The target is an archaeal HTH hxlR-type domain-containing protein: MVSERNNKKNYQCPVEATLDVIGGKWKPLILWQLRGEKLRFSGLRQNMQGISPKMLTKQLRELEADGLVFREVYPEIPPRVEYSLTEFGKTVIPVLEALCEWGNGYLGRECILGKNEGAKTSERLSQ

The starting design is a 64-residue minibinder: PSALIKALIRVNVNNPELSDSEIYDLVYYVIAERADEFDDETEKLIERVYQIIMKRRKEKAAQQ

Structure prediction before any mutation:
């Protein structure tokens, strides 16, 4: 699904399209947090040290416009607003898992999905 | 507008079971939803309204 935001671009490399949609410091982290759960705005901020409300709002609006994130308003009193992955957004998770696996290897850590485990270090593996 | 912000303050002050994060999220939602662009003035308004609510909740709890 090519969002309306990126519809006008001619991509020479598909990785360029991937980066336009999920690139940057914050978007992969938002998408990762939303794997298998719904979060409120404050919940996302709490897990993302250093992001301002202005920046998080911008990222969420772009992810929503690109069809990756769904914002749901529950009509209770007072209303509750939660963010979640769309079905299209869920298709990105395997890509993020690959990034996580590569990142843990770079850091010398055992790759365990959904957790940042301590490194199983040089004593176990010489390379 | 001003009437909506007064209602927002009243609802949060009159609902003592709301957590700090729930109050923030409600204030954020109401104000951000009505901003064409989320700018520095929007962020300042959210913070100001949040602080007013927290102050009045503290004052109300002290009267109980």
């Amino acid at each position: 699904m090519v969002s309306e935001r990126n519809n006008k671009k001619n991509y020479q490399c598909p990785v360029e399209a991937t980066l336009d949609v999920i690139g940057g410091k914050w978007k992969p982290l938002i998408l990762w947090q939303l794997r298998g759960e719904k979060l409120r705005f404050s919940g996302l901020r709490q897990n993302m040290q250093g992001i301002s409300p202005k920046m998080l709002t911008k990222q969420l609006r772009e992810l929503e416009a690109d069809g990756l994130v769904f914002r749901e308003v529950y009509p209770e009193i007072p209303p509750r607003v939660e963010y979640s992955l769309t079905e299209f957004g869920k298709t990105v998770i395997p890509v993020l898992e690959a990034l996580c696996e590569w990142g843990n290897g770079y850091l010398g850590r055992e790759c365990i999905l959904g957790k940042n485990e301590g490194a199983k270090t040089s004593e176990r593996l010489s390379q | 507008p001003s009437a909506l912000i007064k209602a927002l303050i009243r609802v949060n002050v009159n609902n003592p079971e709301l957590s700090d994060s729930e109050i923030y999220d409600l204030v954020y939602y109401v104000i951000a939803e009505r901003a064409d662009e989320f700018d520095d003035e929007t962020e300042k308004l959210i913070e100001r309204v949040y602080q007013i609510i927290m102050k009045r909740r503290k004052e109300k709890a002290a009267q109980q």

The site on the target combines nonpolar patches (F41, P53, the strand residues V73 and V81, and a loop carrying I77, P78 and P79) with the basic residues R40, R45, K54, R61 and R71. The binder faces it with helix 2, the flanking loops and part of helix 3. All structures here are modelled, and binding effects are computed from them rather than measured. Each round mutates the baseline, the best design so far.

Round 1 makes E33→K in the binder, and the predicted effect is strongly negative. E33, on helix 2, forms a salt bridge with target R71, whereas the lysine variant has no reliable placement on the target. Reversing the charge probably turns an attraction into a repulsion.

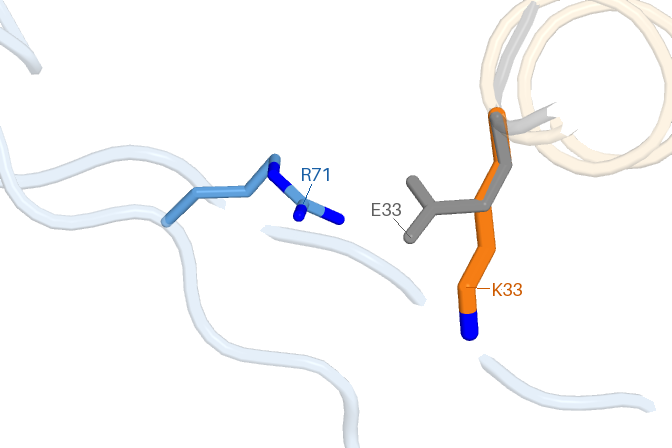
E33→K overlaid on the baseline pose beside target R71, with the old side chain gray, the new one orange and the target's residues blue. The close-ups each come from a single predicted structure, whose polar contacts are dashed; the description keeps to bonds found in a majority of the models.

Round 2 pairs Y28→F with E43→S and ranks far worse. Binder Y28 lies against target F41 and T57 and hydrogen-bonds to T57, while E43, on helix 3, touches target P53. Phenylalanine lacks the hydroxyl and serine has less reach, but the variant's binding mode is uncertain and either could be responsible.

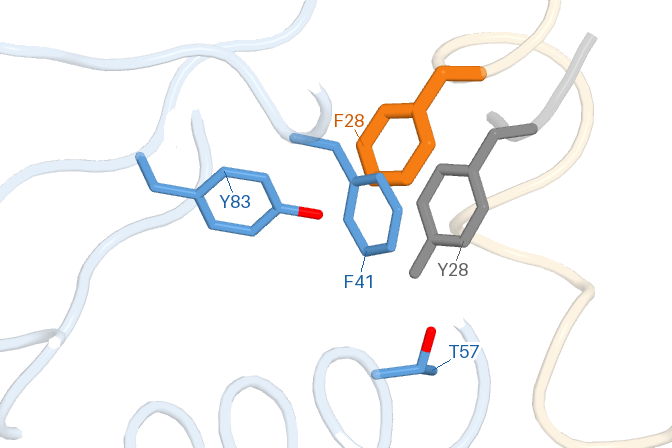
Y28→F overlaid on the baseline pose, with target F41, T57 and Y83.

With L26→F, round 3 is predicted to bind better. Both side chains rest on target P78 and P79 from helix 2, and the aromatic face plausibly fits the proline rings more closely. The gain comes even though binder E22 loses its salt bridge to target R40 and D25 loses its packing against the same arginine. F26 joins the baseline.

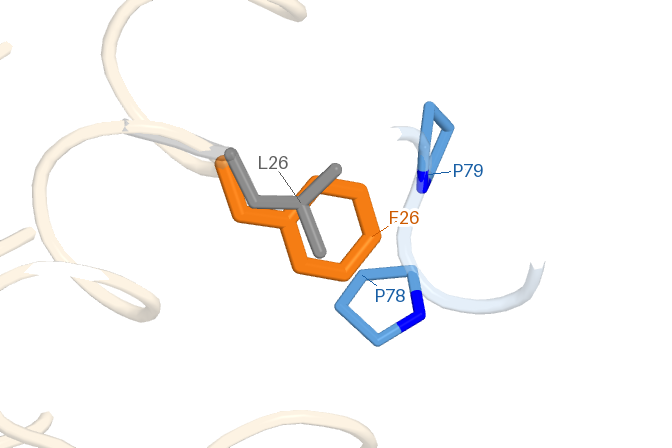
L26→F beside target P78 and P79.

Round 4 tries E33→Q, and predicted affinity is lower. The salt bridge to target R71 disappears, and glutamine finds no lasting contact in its place. Since the two side chains are nearly the same size, the charge appears to be what matters.

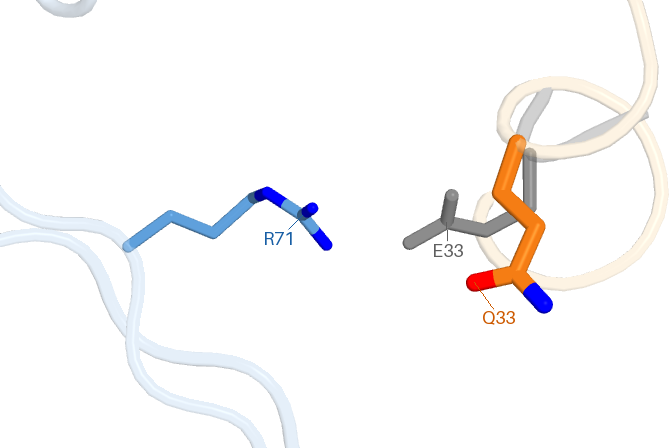
E33→Q beside target R71.

In round 5, Y29→D brings a large predicted loss. Y29 extends from helix 2 over target V73, P79 and V81. Aspartate would leave this nonpolar patch uncovered and put a charge next to it, which may be why no convincing complex emerges.

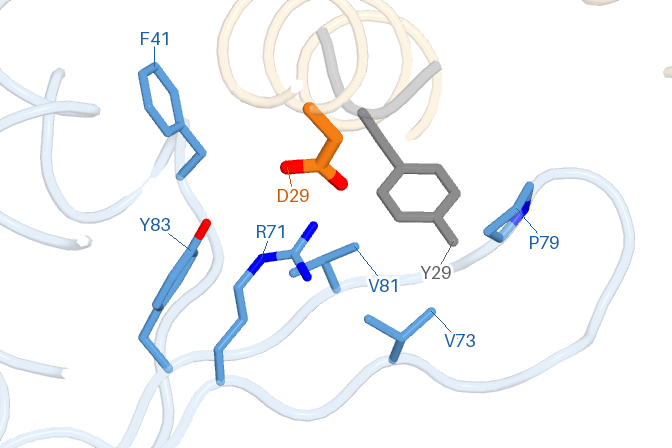
Y29→D among target F41, R71, V73, P79, V81 and Y83.

Round 6 combines F26→V and Y28→F, and is predicted to bind far worse. The binder's position becomes uncertain. Valine offers less surface to target P78 and P79, and phenylalanine cannot make the hydrogen bond to target T57. Y28→F is shared with round 2, which casts suspicion on the missing hydroxyl, but neither round isolates it.

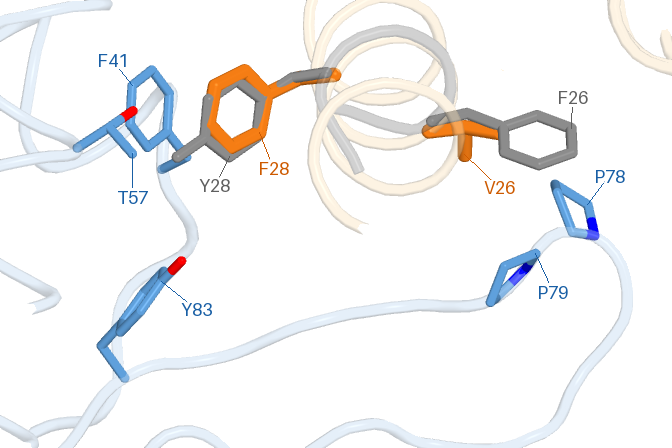
Y28→F and F26→V with target F41, T57, P78, P79 and Y83.

Round 7 makes L18→M, Y24→F and D25→M together, and ranks far worse. In the baseline, loop residue L18 touches target P78, and Y24 meets target F41 and hydrogen-bonds to R45. Binder D25 forms a salt bridge with target R40 and hydrogen bonds with the side chain and backbone of S42. The variant cannot be placed reliably. Removing polar groups from helix 2 is a likely cause, though the three effects cannot be separated.

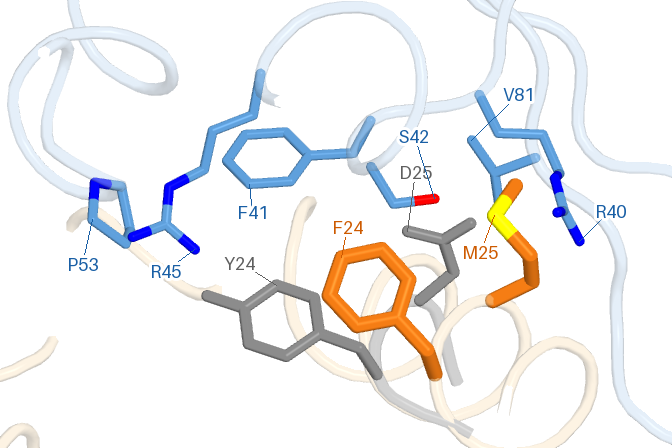
Y24→F and D25→M overlaid on the baseline pose, near target R40, F41, S42 and R45.

For Y29→M in round 8, predicted affinity is much lower. The tyrosine's packing against target V73, P79 and V81 gives way to a poorly defined complex. Methionine is nonpolar, so hydrophobicity alone seems insufficient, and the patch may need a broad, rigid ring.

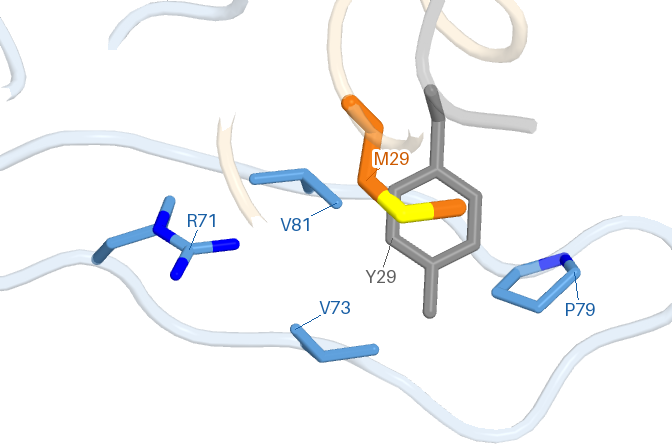
Y29→M with target R71, V73, P79 and V81.

Round 9 tests E33→Y, with a strongly negative predicted effect. Tyrosine lies against target R71 but cannot form the salt bridge. Elsewhere, binder Y24 gains packing against target R45, and binder E43 loses a hydrogen bond to the backbone of target K54. As with lysine and glutamine, the result points to a need for negative charge here.

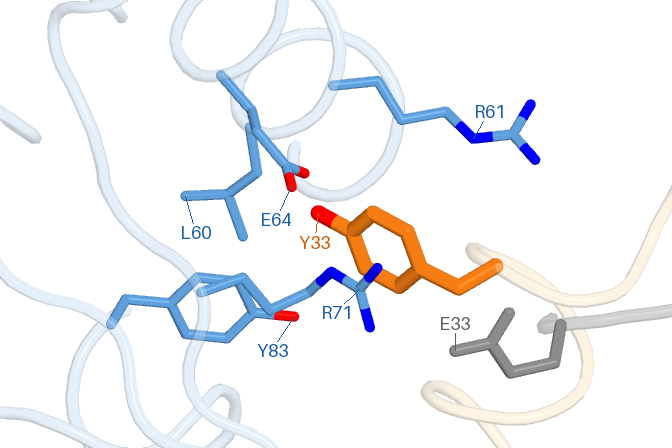
E33→Y among target L60, R61, E64, R71 and Y83.

A32→E and D40→L give a large predicted loss in round 10. The backbone of A32, on helix 2, hydrogen-bonds to target R61, and D40, on helix 3, pairs with target K54. Leucine cannot keep that salt bridge, and glutamate may crowd the space alanine occupies. Without a dependable model of the complex, the share of each is unknown.

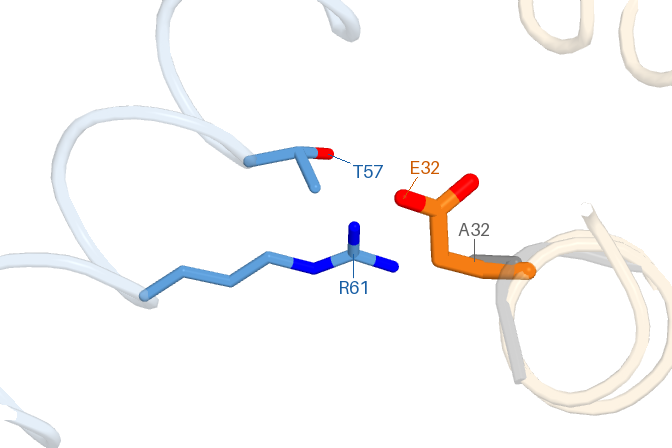
A32→E overlaid on the baseline pose, with target T57 and R61.

Round 11 introduces L18→W and I46→L, and predicted affinity is higher. Where L18 touches only target P78, tryptophan covers I77 as well. On helix 3, L46 reaches target P53, whereas isoleucine has no consistent contact. The backbone of binder D36 also gains a hydrogen bond to target R61, while binder S21 loses one to target R40. Added nonpolar contact at either position could explain the gain, and both mutations are carried forward.

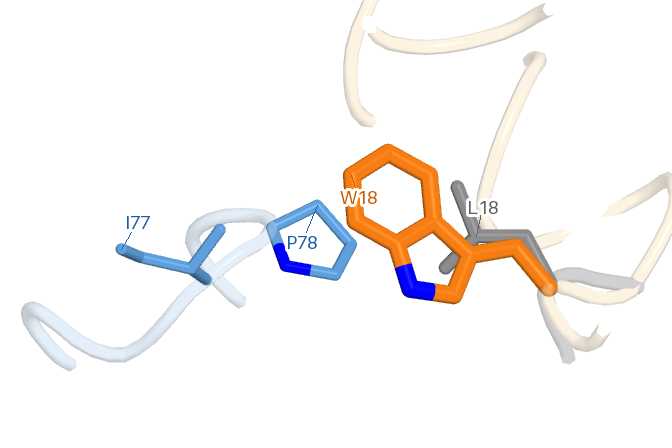
L18→W beside target I77 and P78.

Round 12, with F38→R and E43→D, is predicted to bind much worse. Loop residue F38 sits against target P53, K54 and T57, and binder E43 touches P53 and hydrogen-bonds to the K54 backbone. The variant has no well-defined bound position. Arginine would bring positive charge to an already basic surface, and aspartate may be too short for the hydrogen bond, so both are suspects.

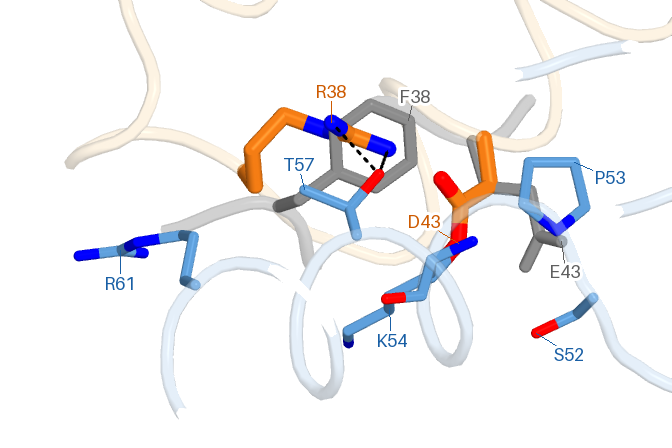
F38→R and E43→D with target S52, P53, K54, T57 and R61.

Round 13 makes I23→V, F26→Y and D36→P, and the predicted effect is positive. Position 23 has no regular contact with the target before or after, Y26 keeps a ring against target P78 and P79, and P36 retains the backbone hydrogen bond to target R61. The contacts therefore do not explain the gain, although proline might stiffen the binder's loop. All three mutations enter the baseline.

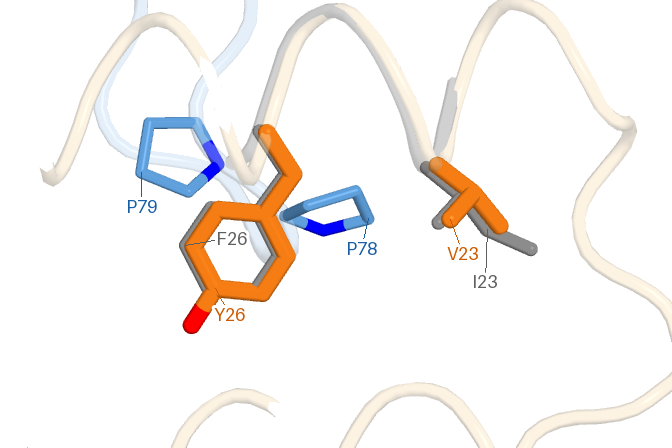
F26→Y and I23→V with target P78 and P79.

In round 14, D25→W ranks far worse. Tryptophan cannot reproduce the aspartate's salt bridge to target R40 or its hydrogen bonds to S42, and no trustworthy complex results. This single mutation suggests that a small acid is important here, though the added bulk may contribute to the loss.

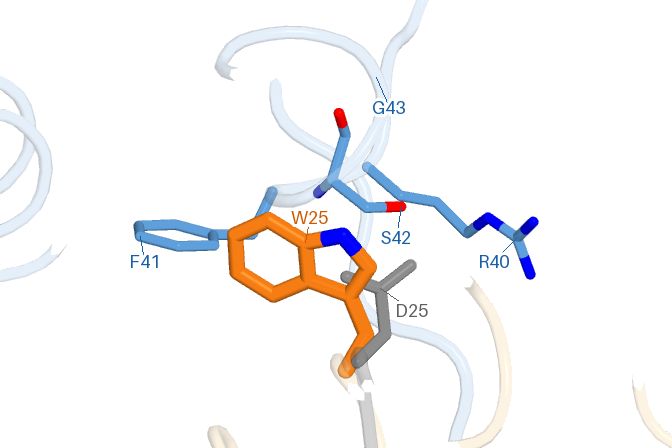
D25→W overlaid on the baseline pose, with target R40, F41, S42 and G43.

Round 15 tries A32→L, for a large predicted loss. The backbone hydrogen bond to target R61 goes, and leucine only grazes target T57, R61 and R71. Binder Y28 also loses its packing against T57. The larger side chain probably keeps helix 2 from seating closely, which would also fit the glutamate variant of round 10.

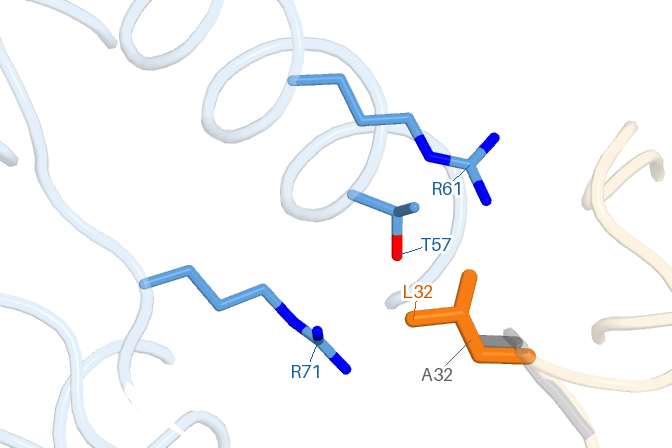
A32→L with target T57, R61 and R71.

Round 16 combines D25→L and Y29→A, and predicted affinity is far lower. Leucine removes the carboxylate that engages target R40 and S42, and alanine removes the ring that covers target V73, P79 and V81. How this variant would sit is unclear. Both positions are sensitive to single mutations in earlier rounds, so both may contribute.

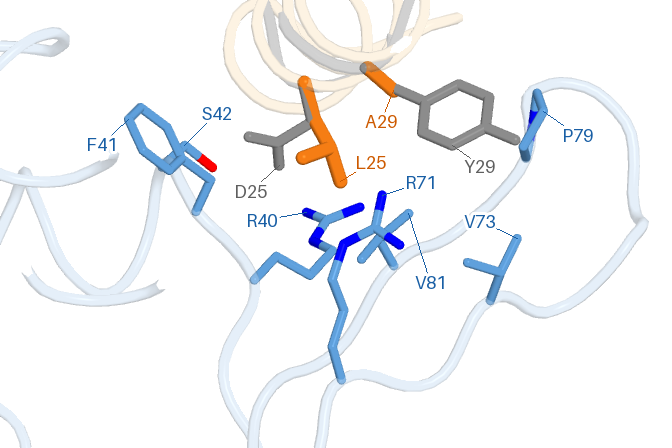
D25→L and Y29→A overlaid on the baseline pose, near target R40, S42, V73, P79 and V81.

The best design overall is the one from round 13: PSALIKALIRVNVNNPEWSDSEVYDYVYYVIAERAPEFDDETEKLLERVYQIIMKRRKEKAAQQ

It differs from the start by L18→W, I23→V, L26→Y, D36→P and I46→L. It is predicted to bind far better than the start, and its interface is modelled with confidence.

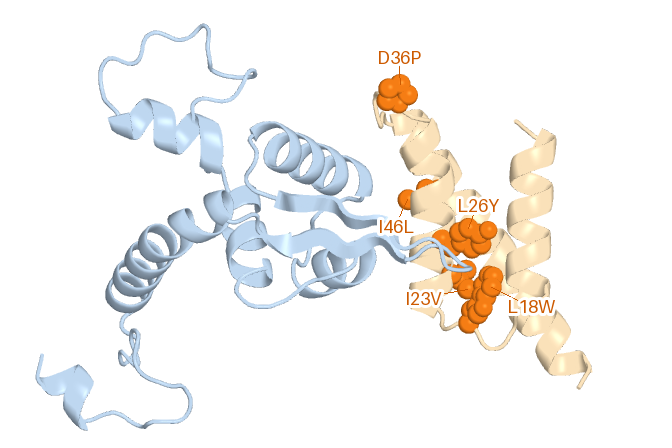
The whole final complex, with the target pale blue, the binder pale orange and side chains that differ from the start as orange spheres.

The predictions favor a binder whose helix 2 presents acids to the target's arginines and aromatic rings to its nonpolar patches. The clearest evidence is for binder D25 against target R40 and S42, E33 against target R71, Y29 over target V73, P79 and V81, and a small residue at 32, whose backbone meets target R61. An aromatic ring at binder position 26 suits the target's P78 and P79.

Other preferences rest on combined mutations and are less certain. They include binder W18 against target I77 and P78, L46 against target P53, and the tyrosines Y24 and Y28, which share target F41 and hydrogen-bond to R45 and T57 respectively. Binder F38, D40 and E43 together hold the region around target P53 and K54. The predictions argue against neutralizing or reversing the interface acids, replacing the ring at 29 with a flexible or charged side chain, and adding bulk at 32. More tentatively, they also disfavor removing the tyrosine hydroxyls at 24 and 28 or placing a positive charge at 38.